Mutating a minibinder against a response regulatory domain

The target is a response regulatory domain-containing protein from unclassified Elusimicrobiota: MAFFSTPKRLKPLILHIDDSEDVLMVTEVMLKQVGLDVIGSPRPDEMIPLAEKHGPDLILLDVLMPDVSGYIVCRRLKDNAKTKAIPVIMATSEDTVKDIEKALSYYGANEYIIKPFTVEKLKAKIAKFLTLPDS

The starting design is an 82-residue minibinder: MSEREAREFLRELERILERLEERLARGEEVPRAERRELKRSALEGYRRVPIPSRVLERLSAVMWGFVRAFREAERQERERRA

Here is the predicted structure of the unmutated complex.
Amino acid sequence: MAFFSTPKRLKPLILHIDDSEDVLMVTEVMLKQVGLDVIGSPRPDEMIPLAEKHGPDLILLDVLMPDVSGYIVCRRLKDNAKTKAIPVIMATSEDTVKDIEKALSYYGANEYIIKPFTVEKLKAKIAKFLTLPDS
Amino acid sequence: MSEREAREFLRELERILERLEERLARGEEVPRAERRELKRSALEGYRRVPIPSRVLERLSAVMWGFVRAFREAERQERERRA
Repeated sequence: MAFFSTPKRLKPLILHIDDSEDVLMVTEVMLKQVGLDVIGSPRPDEMIPLAEKHGPDLILLDVLMPDVSGYIVCRRLKDNAKTKAIPVIMATSEDTVKDIEKALSYYGANEYIIKPFTVEKLKAKIAKFLTLPDS
Repeated sequence: MSEREAREFLRELERILERLEERLARGEEVPRAERRELKRSALEGYRRVPIPSRVLERLSAVMWGFVRAFREAERQERERRA
């Protein structure tokens, strides 16, 4: 009975897709230190299988990847009934707000963050969608 | 475990990054195995120490420095092999 049981998980789970394993490494350190779990993958073709398998609470998705745009991957997530409810934050090294805002509206992404980012900025963006563990 | 231990870890990573940047500025090769070991060491240190938020921001900046340095090392390696 959901009323008397612990939520699905106490430590929210992030799925992070970025073709740079070094960015995956940095971000893992940040997420773990603020009390979040993360599954990282450098392969965009693993996005939907991993999202379906693990049911993450939020997806952090790189925009620019070889061979596939993160925006297209985001659109696929939002067109998939099993994954469409998962908030998606696009991680980009682009700093033009106009391009990012159009992409969010058109592809259905929920938010964006610009690399390189600080721990506080990453935490603030995630907090829009999740209740974070005690600091 | 302690704030002192966290600061020591950060200083160690800063020294490693500075040396790595100096090697790259000279065009010195930084082998893939060495880069892999640096990545492993950073993750292992992270698990051992709860890090105060002030130190954590400096750590994140150093870690982004490693991202930049590793990208440069790969670029130089490809130019040497081309």

Every structure and change in binding described here is computed, and none has been measured.

Does K39L make the binder–target association less stable? Yes, it is predicted to become far less stable. In the binder's second helix, Lys39 forms a salt bridge with target Asp22 and rests against target Met25. Leucine keeps the Met25 contact and reaches target Val26, but cannot pair with an acid. The lost charge probably outweighs the extra packing, and the starting design remains the parent.

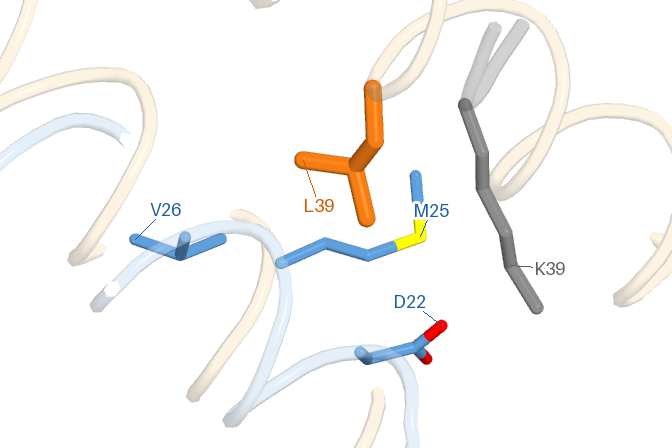
K39L beside target Asp22, Met25 and Val26, with the old side chain gray, the new one orange and target residues blue. In every panel, a dashed line is a polar contact in that particular model; the text follows the consensus of the predictions, so the two can differ.

Were the binder to carry M63H+F70R, how would it fare? Likely worse than the parent. In the third helix, His63 touches target Val26 as methionine does and adds target Met25, while Arg70, like phenylalanine, only grazes target Asp22. The binder shifts and loses its Lys39 salt bridge. Polar histidine may suit this nonpolar patch poorly, though neither mutation is tested alone.

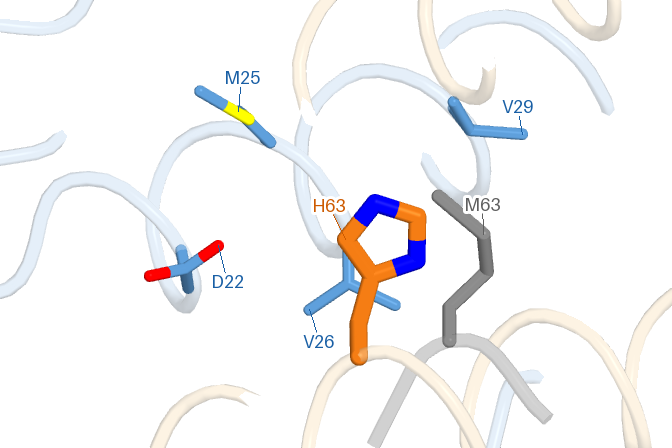
M63H with target Asp22, Met25, Val26 and Val29.

Can the E57F+S60A variant out-bind the parent? No, it is predicted to fall far short. On the parent's third helix, Glu57 hydrogen-bonds to the backbone of target Val119 and Glu120, and Ser60 brushes target Met30 and Val119. Phenylalanine cannot make those bonds, which may be why the variant has no reliable placement on the target.

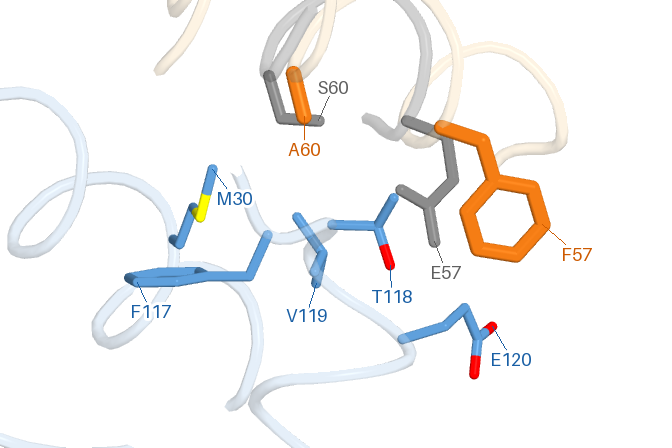
E57F+S60A with target Met30 and Phe117 through Glu120.

Does E57Q+M63V make a better or a worse binder? A much worse one, by prediction. Glutamine removes the charge from binder position 57, and valine shortens the side chain that meets target Val26. Again no dependable pose emerges, so contacts cannot apportion the blame.

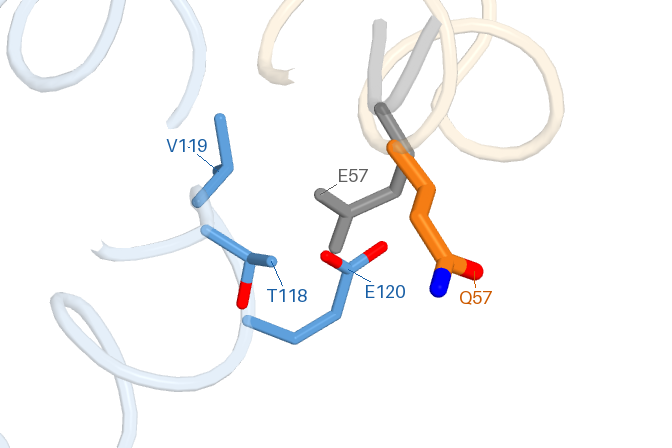
E57Q with target Thr118, Val119 and Glu120.

Does L43V improve recognition of the target? Yes, predicted recognition improves. Leu43, in the binder's second helix, lies against target Met25; the smaller valine meets target Glu28, Val29 and Lys32 instead. Binder Lys39 gives up target Asp22 to binder Arg35, while binder Arg32 and Arg36 pair with target Glu21. These arginine bridges may account for the gain, and L43V is carried forward.

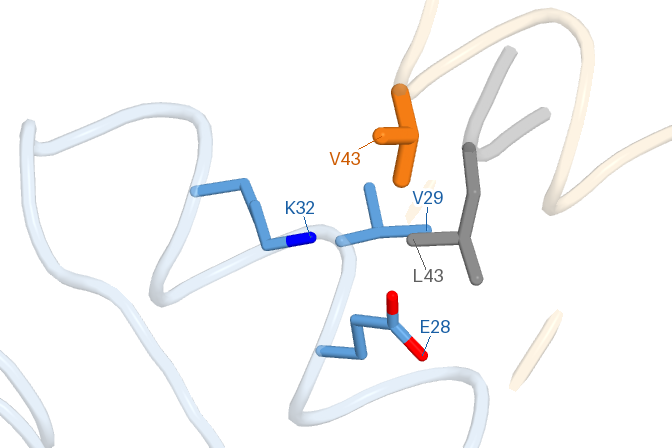
L43V with target Glu28, Val29 and Lys32, the old binder laid onto the new pose.

Does G45A+R47D retain, exceed or fall short of the parent's binding? It falls far short in the model. Aspartate removes a likely repulsion between binder Arg47 and target Lys11, yet neither new second-helix residue holds a steady target contact. The binder moves and its arginine bridges break, which suggests an indirect effect.

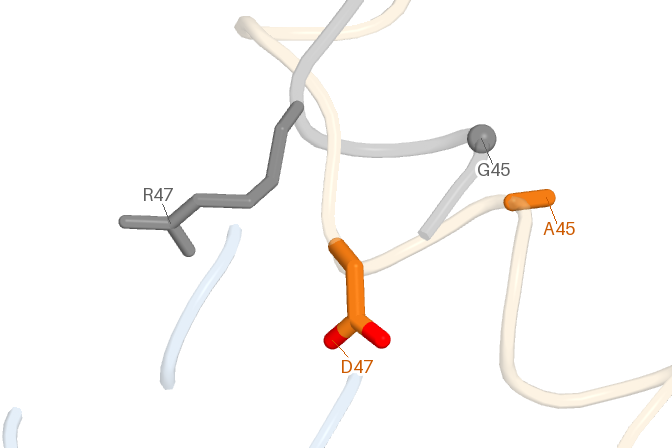
G45A+R47D, with the old binder laid onto the new pose.

Does K39H+A42E destabilize the association? Yes, the modelled complex is much less stable. In this parent, Lys39 forms a salt bridge with target Glu28, where histidine makes only a hydrogen bond. Nearby, binder Ala42 sits against target Val29, which glutamate hardly reaches. Weaker charge pairing and an acid beside a nonpolar residue could both contribute.

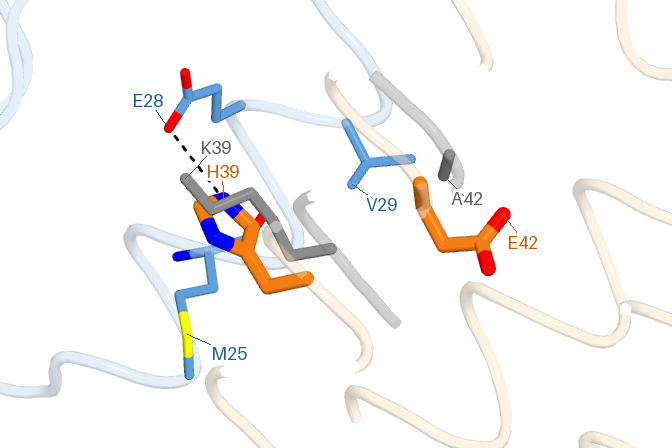
K39H+A42E with target Met25, Glu28 and Val29.

How would a binder carrying K39H+E57V fare? It is expected to do far worse than the parent. No trustworthy pose is found, plausibly because the mutations remove both the lysine that pairs with target Glu28 and the glutamate that bonds to the target's backbone.

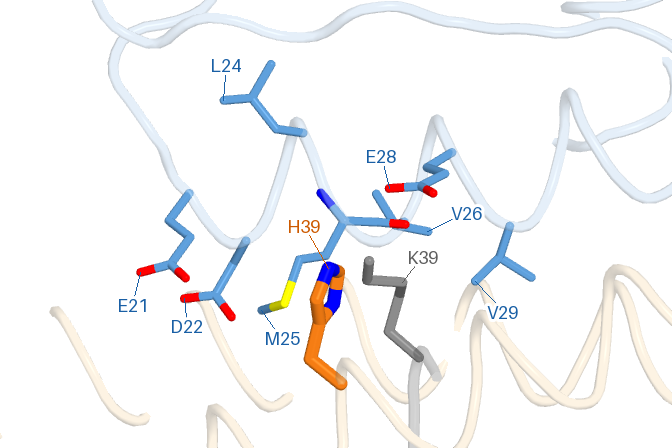
K39H laid onto the parent's pose, with target Glu21, Asp22, Leu24, Met25, Val26, Glu28 and Val29.

Can E57L out-bind the parent? No, its computed binding is far weaker. Leucine touches target Thr118 but loses the backbone hydrogen bonds to target Val119 and Glu120, and the binder shifts away from its arginine bridges. This round isolates position 57 and suggests that nonpolar packing cannot replace those bonds.

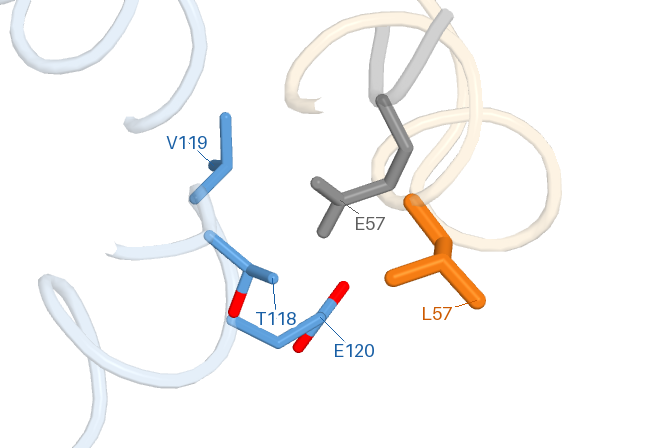
E57L with target Thr118, Val119 and Glu120.

Would you judge the binder better or worse with R35L+E57R? The prediction is much worse. Leu35, in the binder's second helix, trades a salt bridge with target Asp22 for contact with target Met25, though binder Arg32 picks up that acid. Binder Arg57 pairs with target Glu120 but loses the backbone bonds. Matching the neighboring charge apparently does not make up for what is lost.

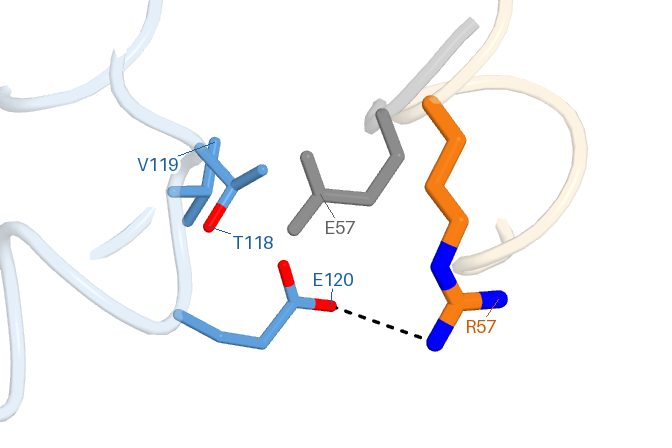
E57R with target Thr118, Val119 and Glu120.

Does R47D+S60D confer improved recognition? Yes, modelled recognition improves. Binder position 47 goes from facing a like charge, target Lys11, to forming a salt bridge with target Lys32. Where binder Ser60 only skims the surface, aspartate lies against target Met30 and hydrogen-bonds to target Gln33. Either could help, and both are kept. The earlier loss with R47D may therefore reflect its partner, G45A.

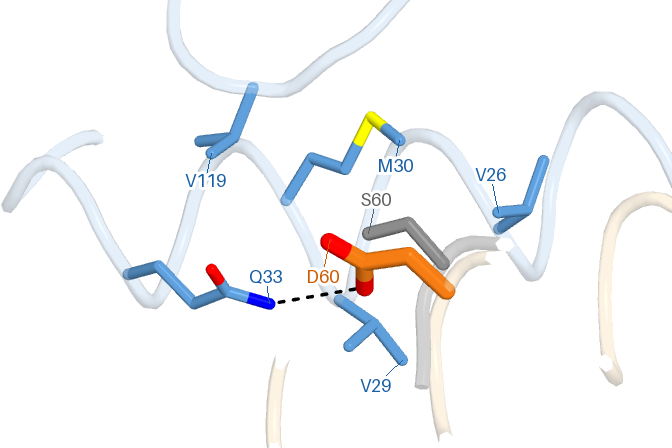
S60D with target Val26, Val29, Met30, Gln33 and Val119.

Does E22R+I51L match, exceed or fall short of the parent? It is predicted to fall well short. Position 22, in the binder's first helix, has no lasting target contact before or after, and Leu51 in the binder's loop gains only a glancing touch on target Gln33. The pose moves and arginine bridges are lost, but the local contacts do not explain why.

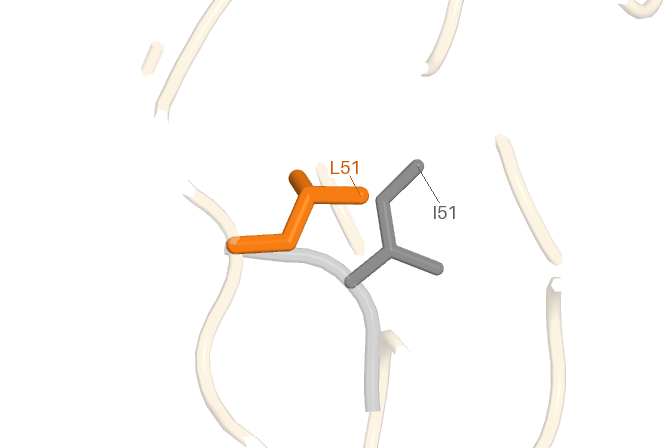
I51L, with the old binder laid onto the new pose.

Does L20F make the association less stable? Yes, computed stability drops sharply. Neither side chain at this first-helix position steadily touches the target, yet the binder shifts and loses the bridges from its Arg32 and Arg35. The bulkier ring may disturb packing among the binder's own helices.

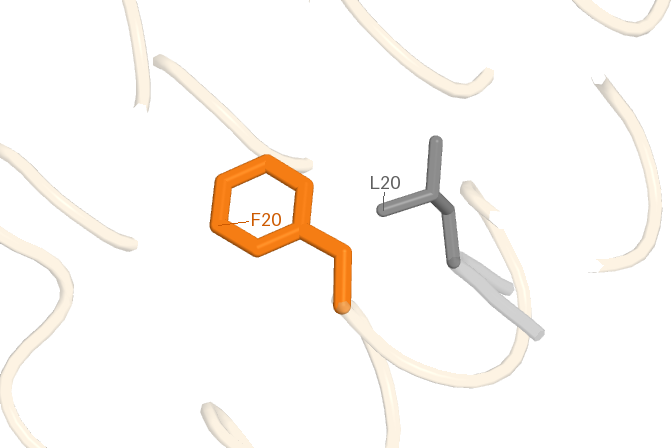
L20F, with the old binder laid onto the new pose.

Were the binder to carry I16A, how would it compare? Likely worse than the parent. This first-helix position also lacks steady target contact in either form, and the same bridges break as the pose changes. Trimming isoleucine to alanine perhaps removes support for the binding helices.

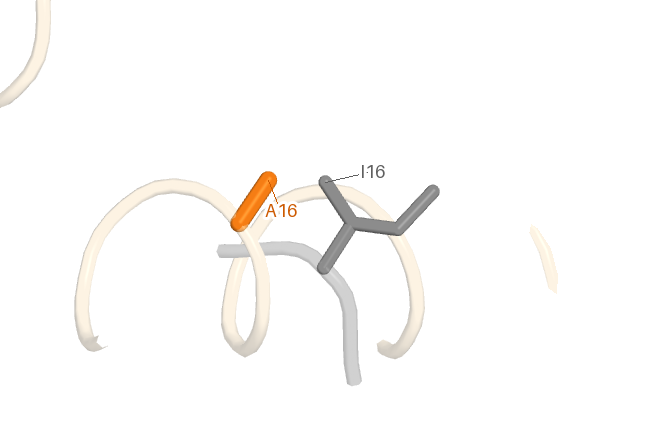
I16A, with the old binder laid onto the new pose.

Can L56K+A61E out-bind the parent? Yes, the model says it can. In the binder's third helix, Leu56 simply leans on target Gln33, whereas lysine hydrogen-bonds to it and also rests against target Val119. A long side chain with a polar tip seems suited to this mixed surface. Binder Glu61, like alanine, makes no steady contact, but may contribute indirectly. The pose shifts, restoring the bridge from binder Lys39 to target Asp22 at the expense of the Arg32 and Arg35 bridges, so losing those cannot alone explain earlier setbacks. Both mutations are carried forward.

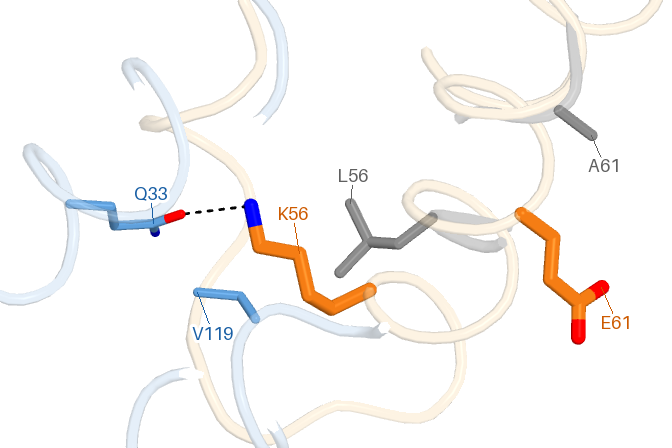
L56K+A61E with target Gln33 and Val119, the old binder laid onto the new pose.

Does I51A+D60E turn this into a better or a worse binder? A far worse one, as computed. In the parent's loop, Ile51 now nestles against target Gln33, Val119 and Glu120, while alanine scarcely reaches Gln33. Binder Glu60 preserves aspartate's contact with target Met30 and its hydrogen bond to the backbone of target Val119. Lost loop packing is thus the likelier cause, although the pair is not separated. The parent stands.

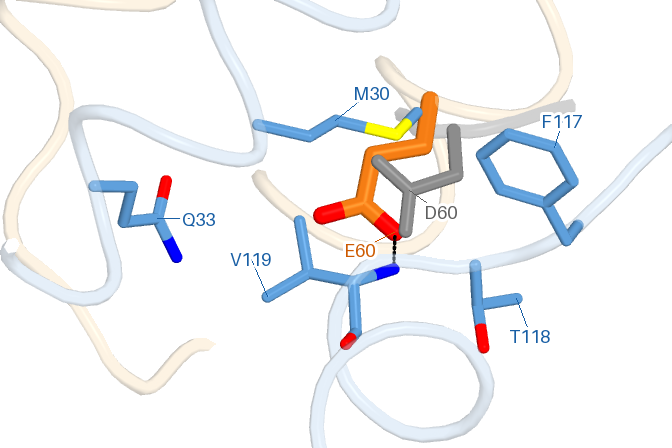
D60E with target Met30, Gln33, Phe117, Thr118 and Val119.

The best design carries L43V+R47D+L56K+S60D+A61E and is predicted to bind far better than the start, with a confidently modelled interface: MSEREAREFLRELERILERLEERLARGEEVPRAERRELKRSAVEGYDRVPIPSRVKERLDEVMWGFVRAFREAERQERERRA

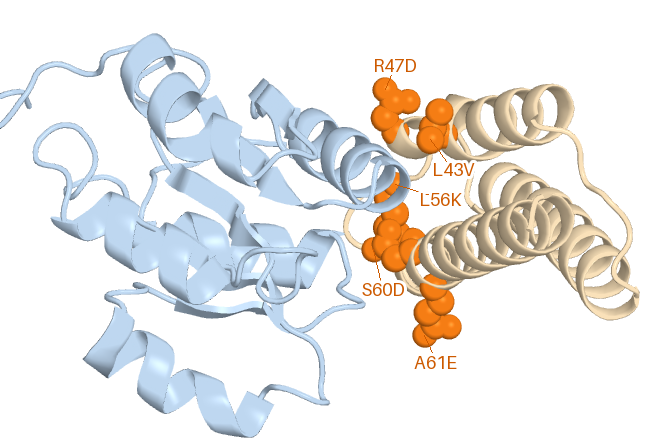
The whole final complex, with the target pale blue, the binder pale orange and side chains that differ from the start as orange spheres.

The predictions favor nonpolar cover for the target's helical patch of Met25, Val26, Val29 and Met30, supplied by binder Val43, Tyr46, Met63 and Val67. Binder Trp64, never mutated, lies against target Val23 and the Lys115 to Phe117 loop, while binder Ile51 provides bulk beside target Gln33 and Val119.

Around that patch, they favor a positive side chain at binder position 39 for target Asp22, and hydrogen bonds to target Gln33 from binder Lys56 and the backbone of Asp47 and Val49. They also favor an acid facing the backbone of target Val119, a role played first by binder Glu57 and finally by Asp60.

They disfavor replacing binder Lys39 or Glu57, although Glu57 is tested only before Asp60 takes over its bond to Val119. They also disfavor enlarging binder Leu20 or shrinking Ile16, which appear to matter even without steady contact with the target.